The target is the KH domain of K homology domain-containing protein 4 from Mycosarcoma maydis, and the binder is a helical minibinder of 93 residues. Every structure and binding effect described here is computed, and none has been measured.

Target sequence: DYISETVTISRRYHRTLLGEKAIFIHDIESKTSSSVRFPARESASDLVTIFGPESQIHIAAQMLLDHVP

Starting binder: GHKITKEEYEQRFFTNMFIVLKQENPKLYAELMRKIKKNKAKSYNEKFQMMEVVMGDYQSMQLRLFDRAKRRVRRELEEEEKEEKKKKKKKNQ

Here is the predicted structure of the unmutated complex.
């Protein structure tokens, strides 16, 4: 079953996590069958949204958090 | 169980975010509608990006609306699953 979750990550790190070609994000998405969505650049939001299987979504969230300074 | 694609789940989640925003803060929803019209936004992604801009100063509301939208999608899927089970029982008679 698919669900959604949010992860609060300061927006100053969003560009770093994405990189030039989103290689890190694509790796997370592939390994966990999830989609990771960062908020619009113009927004003031720190909320990263993950859509994924209930069994895997927290793994995706943790992989993101492990790379936040 | 009732199975939908990840892309269908995402679309339902975004739709429900618009619904709960309208319910919780009609003035902000009206502002979002004006922004969508002004920018001629058509896709769900474009519309949701504009929603994020409008909601950007209201982080506690964003979290609350996210939770409400998530619950609404769960209820939709549960009701659809019940309807599927009713159809299967009727066919098996």
């Amino acid at each position: 079953d698919y669900i959604s979750e949010t992860v609060t990550i300061s927006r100053r790190y969003h560009r770093t996590l994405l990189g030039e070609k989103a290689i890190f994000i694509h790796d997370i998405e592939s390994k966990t069958s999830s989609s990771v969505r960062f908020p619009a650049r113009e927004s003031a939001s720190d909320l990263v949204t993950i859509f994924g299987p209930e069994s895997q979504i927290h793994i995706a969230a943790q992989m993101l958090l492990d790379h936040v300074p | 169980g009732h199975k939908i694609t990840k892309e269908e789940y995402e679309q339902r989640f975004f739709t429900n975010m618009f619904i709960v925003l309208k319910q919780e803060n009609p003035k902000l929803y009206a502002e979002l509608m004006r922004k969508i019209k002004k920018n001629k936004a058509k896709s769900y992604n474009e519309k949701f990006q504009m929603m994020e801009v409008v909601m950007g100063d209201y982080q506690s509301m964003q979290l609350r609306l996210f939770d409400r939208a998530k619950r609404r999608v769960r209820r939709e899927l549960e009701e659809e699953e019940k309807e599927e089970k009713k159809k299967k029982k009727k066919k098996n008679q």

The site lies mainly on the target's strands, including Tyr2 through Thr6, Ser35, Arg37, Leu47, Thr49 and Phe51. Around them are loop residues such as Ser34, Pro39, Ala40 and Glu54, and the helical Glu42 and Ser43. The binder meets this surface with helices 1, 3 and 4. Each mutant is built on and compared with the current lead, which at first is the starting binder.

What happens when helix 1 of the binder takes F14L? The result is a large predicted loss. Phe14 rests against the target's Arg37 and Phe51, whereas the smaller leucine keeps no steady contact. The binder's Glu10 and Asn45 also lose hydrogen bonds, to the target's Ser35 and Arg37 respectively. New contacts form elsewhere, including the binder's Phe48 against the target's Phe51, but in this setting they apparently cannot replace what is lost.

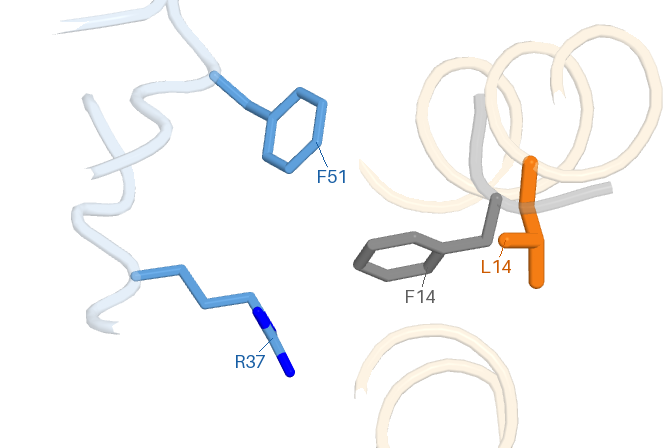
F14L beside the target's Arg37 and Phe51, with the old side chain in gray, the new one in orange and target residues in blue. Only one of the repeated predictions is pictured each time, with dashes for its possible hydrogen bonds; the discussion ignores those that don't recur across predictions.

How does Q62Y, in helix 4, fare? It is predicted to strengthen binding. Gln62 hydrogen-bonds to the target's Ser45 and touches its Leu47, and tyrosine keeps only the Leu47 contact. A broad ring may cover that greasy side chain well enough to outweigh the lost bond. This mutant becomes the current lead.

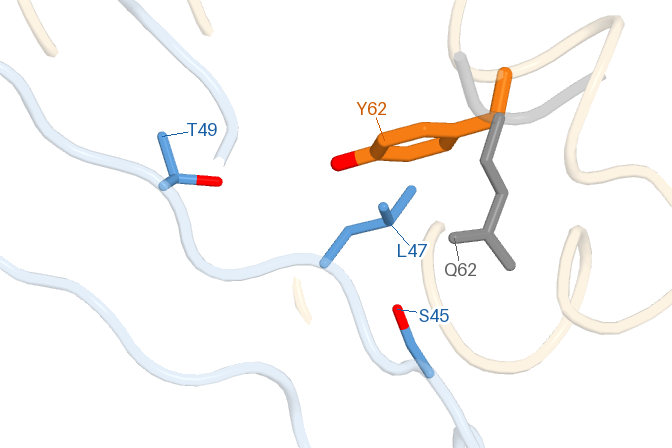
Q62Y with the target's Ser45, Leu47 and Thr49.

What comes of combining Q49D, D57P and E81K? Predicted affinity rises. In helix 3, Asp49 keeps the glutamine's contact with the target's Ala40 and adds a salt bridge to Arg37, whose backbone now also bonds to the binder's Asn45. Lys81, in helix 4, pairs with the target's Asp1, while loop position 57 stays off the target. Better charge matching is a plausible reason, though no substitution can be credited separately. All three are carried forward.

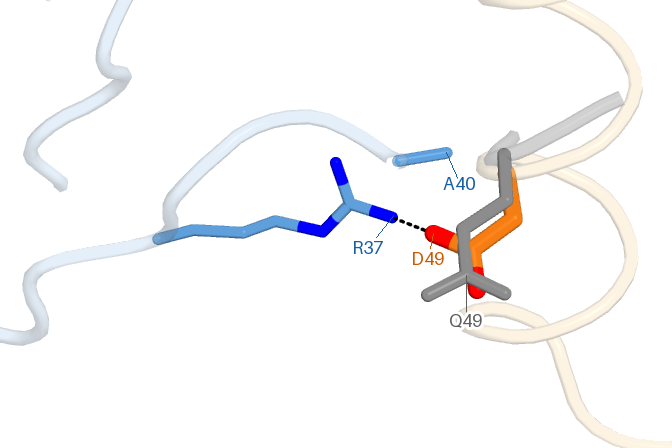
Q49D with the target's Arg37 and Ala40.

Do E10K, K86A and Q93N together make a difference? The predicted effect is neutral, and the current lead stays. Lys10 still touches the target's Ser35 and Phe51, but without the glutamate's hydrogen bond to Ser35. Binder positions 86 and 93 make no steady contact before or after. The bridge from the binder's Lys81 to the target's Asp1 also disappears, suggesting that it adds little.

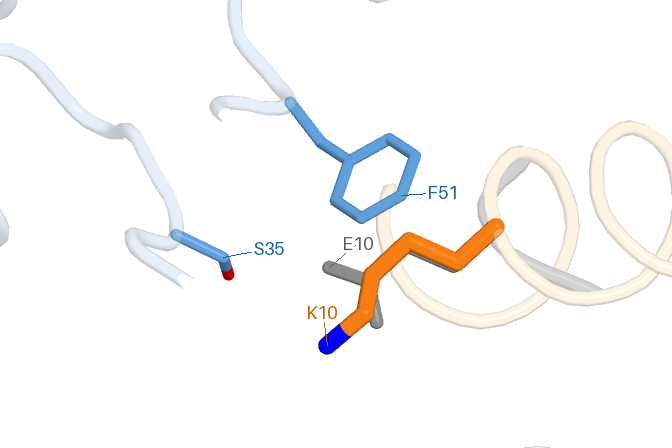
E10K with the target's Ser35 and Phe51.

And Y44L, in helix 3? It is predicted to be harmless, though no improvement, so it is not kept. Neither side chain holds a steady contact with the target, which probably explains the tolerance.

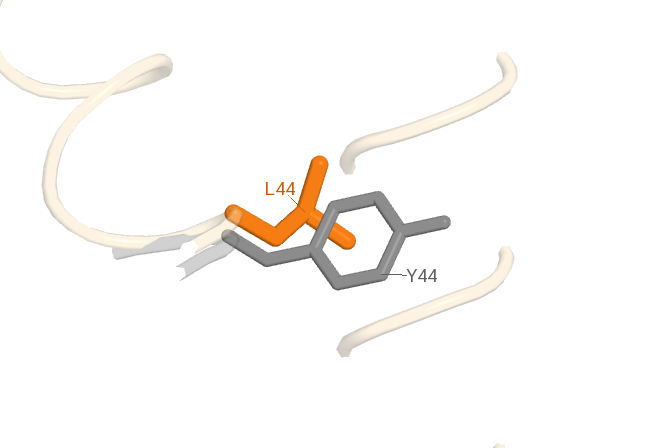
Y44L, with no target residue close enough to be drawn.

What does F48R do in the same helix? Predicted affinity falls. Phe48 lies against the target's Arg37, and an aromatic face is a good partner for arginine's flat, charged end. Arg48 still touches that residue but brings positive charge beside positive charge, so repulsion is a likely cause. The binder's Asn45 also loses its backbone hydrogen bond with the target's Arg37.

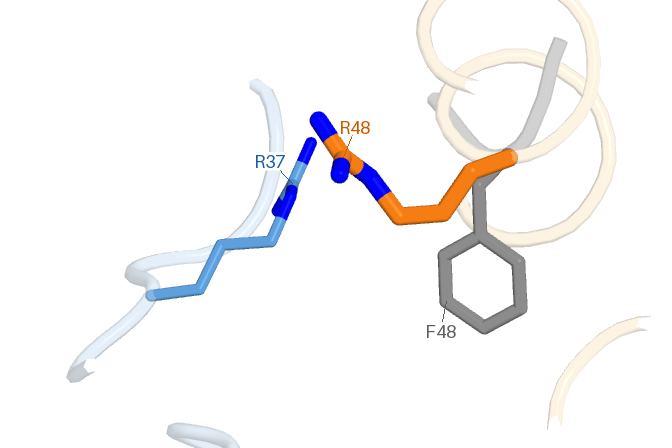
F48R with the target's Arg37.

Where does the set N45A, E52D and K81Y lead? It brings a predicted loss. In helix 3, Ala45 cannot reproduce the asparagine's hydrogen bonding to the target's Arg37, and Tyr81 gives up the bridge to its Asp1. Asp52, though shorter than glutamate, keeps the salt bridge to the target's Arg37, the contact with Pro39 and the bond to the Ala40 backbone. The binder's Lys6 and Tyr9 also lose some of their hold, so the blame cannot be placed on one substitution.

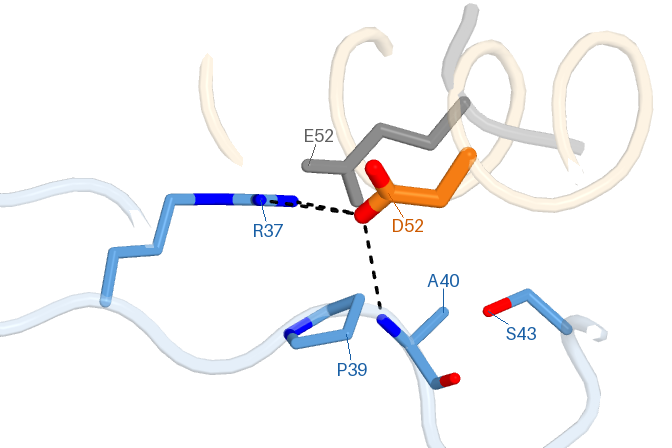
E52D with the target's Arg37, Pro39, Ala40 and Ser43.

How does the binder respond to K6Y, in helix 1? The predicted effect is strongly negative. Lys6 lies along the target's Tyr2, Ser34 and Ser35, hydrogen-bonding to Ser35 and to the Ser34 backbone. Tyrosine still touches Tyr2 and Ser35 but makes neither bond. A flexible chain with an amine tip seems to suit this polar edge better than a rigid ring.

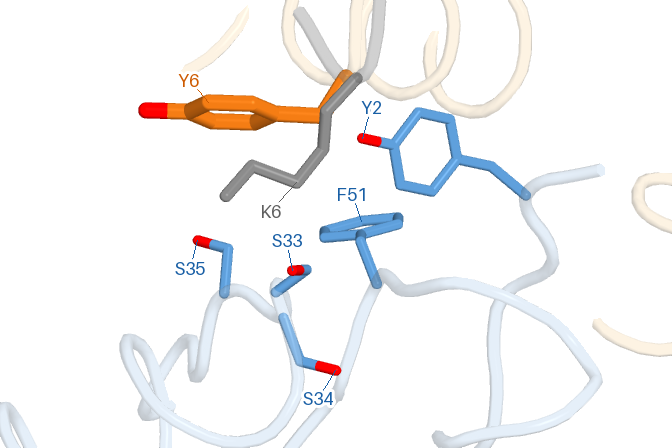
K6Y with the target's Tyr2, Ser33, Ser34, Ser35 and Phe51.

What if K6E, Y9W and E52V arrive together? They are predicted to weaken binding greatly, and the mutant cannot be placed reliably on the target. Its contacts are therefore unknown, but the current lead shows what is at stake. Tyr9, in helix 1, fits against the target's Tyr2, Ile3, Ser4 and Phe51 and hydrogen-bonds to both the side chain and backbone of Ser4. Tryptophan is bulkier and lacks the hydroxyl, Glu6 reverses a charge, and Val52 cannot form a salt bridge with the target's Arg37. Any of these could contribute.

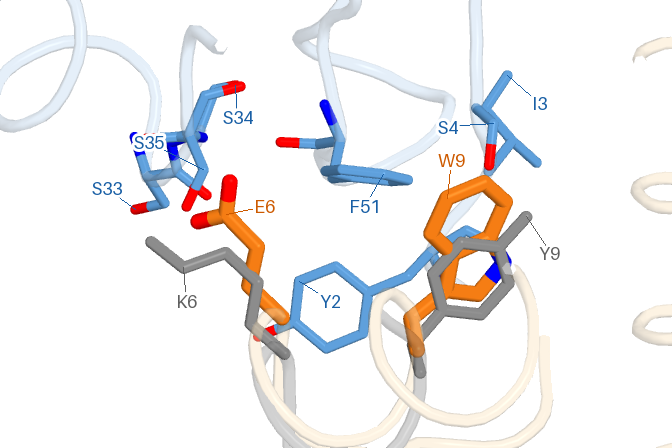
K6E and Y9W laid onto the earlier design's pose, with the target's Tyr2, Ile3, Ser4, Ser33, Ser34, Ser35 and Phe51.

What does E10K do by itself? Predicted affinity holds steady, and the current lead is unchanged. Lysine keeps the contact with the target's Phe51 and drops the hydrogen bond to its Ser35. Since even a charge reversal is tolerated, that bond appears dispensable.

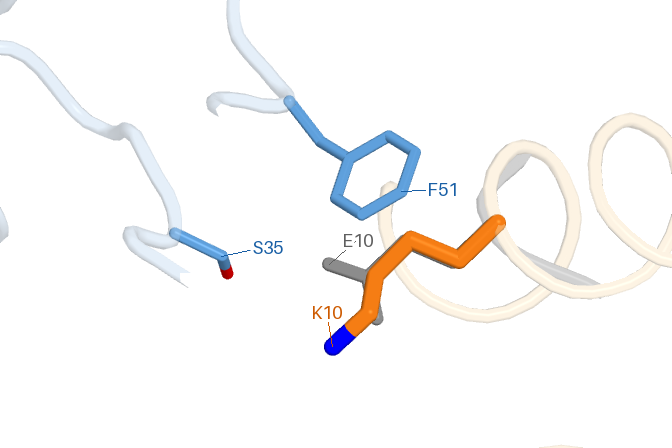
E10K alone, with the target's Ser35 and Phe51.

What follows from I4V, F66L and K81E? Predicted affinity falls sharply, and no dependable binding arrangement emerges. In the current lead, the binder's loop residue Ile4 only grazes the target's Tyr2, and the Lys81 bridge has already vanished in other mutants without apparent cost. Phe66, in helix 4, spreads across the target's Ser4, Glu5, Thr6 and Thr49. That makes F66L the main suspect, although this mutant alone cannot settle the matter.

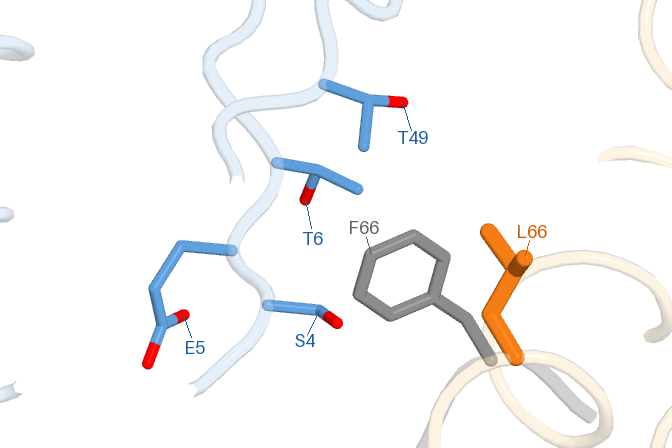
F66L laid onto the earlier design's pose, with the target's Ser4, Glu5, Thr6 and Thr49.

How, then, does F66L behave alone? It gives a large predicted loss. Leucine reaches only the target's Thr6, and the binder's Tyr9 loses its bond to the target's Ser4 side chain. Being hydrophobic seems insufficient here, as the breadth of the ring is probably what covers the strand surface. This substitution could account for much of the previous result.

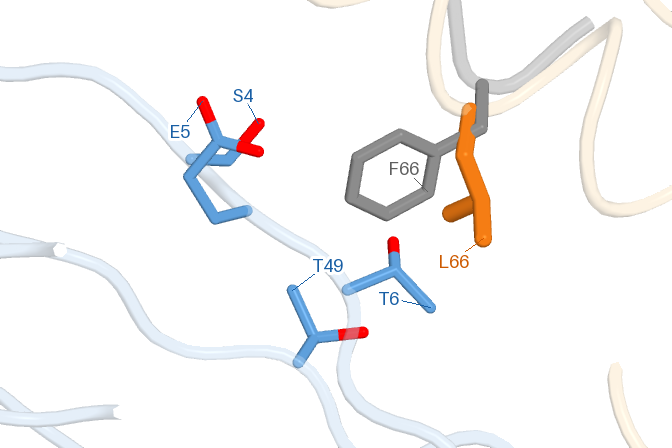
F66L alone, with the target's Ser4, Glu5, Thr6 and Thr49.

What is the effect of E10A, E52A and K70R? The combination is predicted to be very harmful. Ala52 loses the salt bridge to the target's Arg37 and the bond to the Ala40 backbone, and merely brushes Pro39 and Ser43. In helix 4, Arg70 keeps the lysine's bond to the target's Ser4 backbone and touches Ile3, but no longer pairs with Glu5. Ala10 still meets the target's Phe51. Because position 10 tolerates losing its glutamate, the broken salt bridges are the likelier cause, in unknown shares.

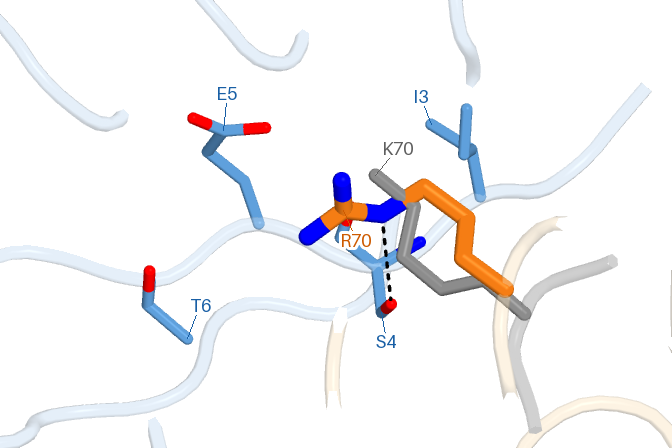
K70R with the target's Ile3, Ser4, Glu5 and Thr6.

How do E10K, F14L and M61F work out together? They yield a predicted gain. Lys10 touches the target's Phe51, Leu14 again gives up the ring's contacts with Arg37 and Phe51, and position 61, in helix 4, has no steady target contact with either side chain. The binder's Phe48 now reaches the target's Phe51, but it also did so when F14L alone fared badly in the starting binder. The contacts thus do not explain the gain, and the effect of F14L appears to depend on the surrounding sequence. This mutant, with all three substitutions, becomes the current lead.

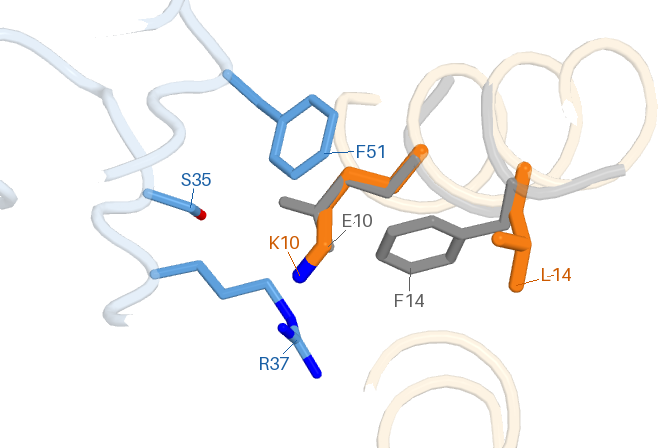
E10K and F14L with the target's Ser35, Arg37 and Phe51.

What happens with K6D, Y9I and Q59W? The predicted effect is strongly negative, and the binder's position on the target becomes too uncertain to read. Aspartate lacks the reach and amine of Lys6, while isoleucine lacks the ring and hydroxyl of Tyr9. Trp59 also puts bulk in helix 4 where glutamine meets the target's Leu47. Disruption along helix 1 is plausible, but the effects cannot be separated.

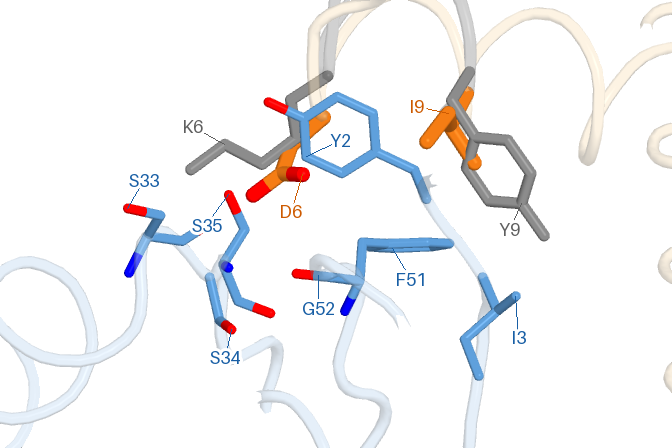
Y9I and K6D laid onto the earlier design's pose, with the target's Tyr2, Ile3, Ser33, Ser34, Ser35, Phe51 and Gly52.

What about F13M, E52D and R74Q? Together they are predicted to weaken binding. In helix 1, Met13 keeps the ring's contact with the target's Phe51 but loses Ser4. In helix 4, Gln74 gives up the arginine's salt bridge to the target's Glu54, and the binder's Lys6 also slips off the target's Ser34. Asp52 again preserves the glutamate's contacts. Both mutants carrying it show a predicted loss, however, so it cannot be assumed harmless.

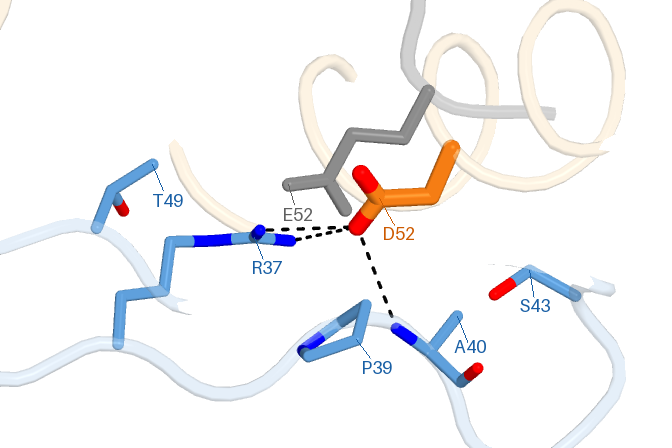
E52D with the target's Arg37, Pro39, Ala40, Ser43 and Thr49.

How does K6Y fare in the current lead? Predicted affinity falls, though less steeply than before. This time tyrosine touches the target's Tyr2, Ser35 and Phe51 and hydrogen-bonds to the side chain and backbone of Ser35. In both settings it misses the target's Ser34, which suggests that lysine's bond to that backbone is valuable.

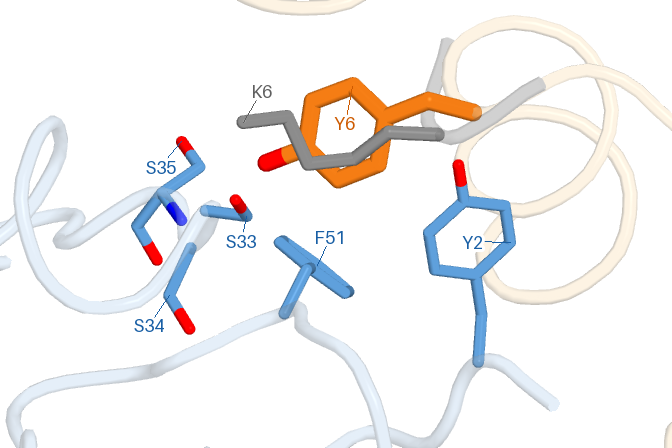
K6Y with the target's Tyr2, Ser33, Ser34, Ser35 and Phe51.

What do Y9M, K10Q and Q59M bring? The outcome is a large predicted loss. Gln10 and Met59 keep their predecessors' contacts with the target's Phe51 and Leu47, respectively. Met9 still touches the target's Tyr2 and Phe51 but loses Ile3 and all hydrogen bonding to Ser4, and the binder's Lys6 loses much of its grip nearby. Removing the tyrosine is the likeliest cause, although it is never replaced on its own.

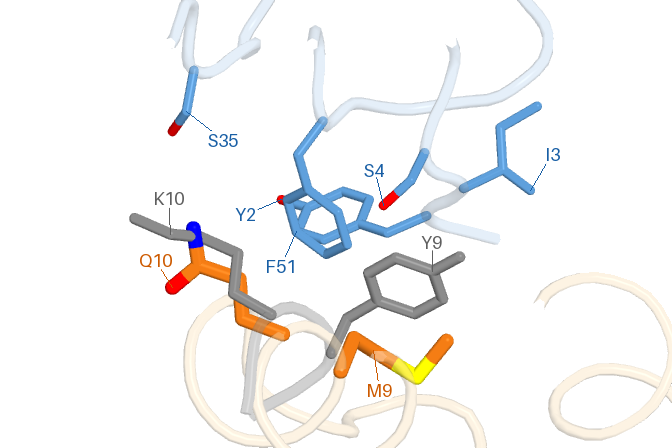
Y9M and K10Q with the target's Tyr2, Ile3, Ser4, Ser35 and Phe51.

How does the binder take I4T, K10R and N45S? The set is predicted to be harmful. Locally little is lost, as the binder's Thr4 still skims the target's Tyr2, Arg10 meets its Phe51, and the binder's Ser45 hydrogen-bonds to its Arg37. The binder's Lys6, however, lets go of the target's Ser34. That fits the pattern seen with K6Y, but does not reveal which substitution is responsible.

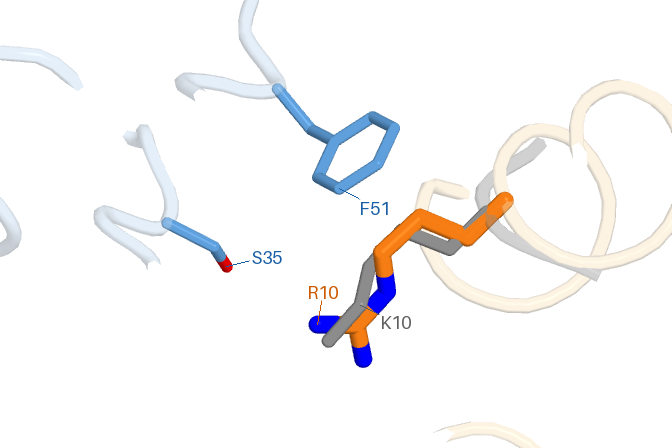
K10R with the target's Ser35 and Phe51.

The best design overall is the lead formed by E10K, F14L and M61F, which also carries Q62Y, Q49D, D57P and E81K. It shows a large predicted gain over the starting binder, and its interface is modelled with confidence.

Final binder: GHKITKEEYKQRFLTNMFIVLKQENPKLYAELMRKIKKNKAKSYNEKFDMMEVVMGPYQSFYLRLFDRAKRRVRRELEEEKKEEKKKKKKKNQ

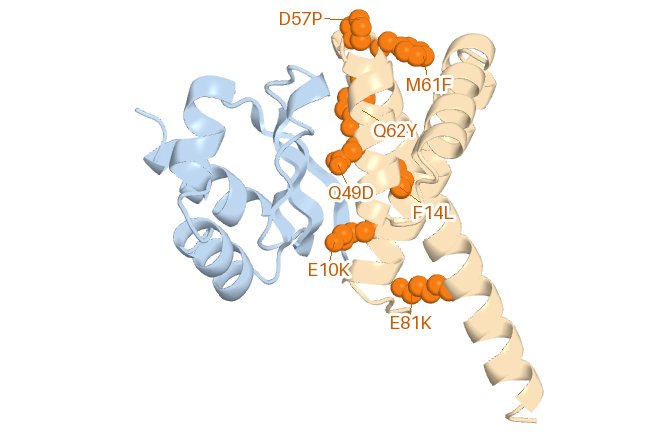
The final complex, with the target in pale blue, the binder in pale orange and side chains that differ from the start as orange spheres.

The predictions favor a binder that covers this target's strands with aromatic rings and secures their edges with polar groups. In helix 1, they favor Lys6 for bonding to the target's Ser34 and Ser35 and, on evidence from combined substitutions, Tyr9 and Phe13 over its Ser4 and Phe51. In helix 4, they favor the broad ring of Phe66 across the target's Ser4 to Thr6 and Thr49, and Tyr62 against its Leu47. Lys70 and Arg74 supply positive partners for the target's Glu5 and Glu54, though neither is tested alone.

Around the target's Arg37, the favored arrangement is the aromatic Phe48 with the acidic Asp49 and Glu52, supported by hydrogen bonding from Asn45. Binder positions 10 and 44 appear more forgiving, and position 14 depends on its context. The predictions argue against positive charge at binder position 48, tyrosine at 6 and leucine at 66, and they counsel caution about removing the tyrosine at 9 or the acid at 52.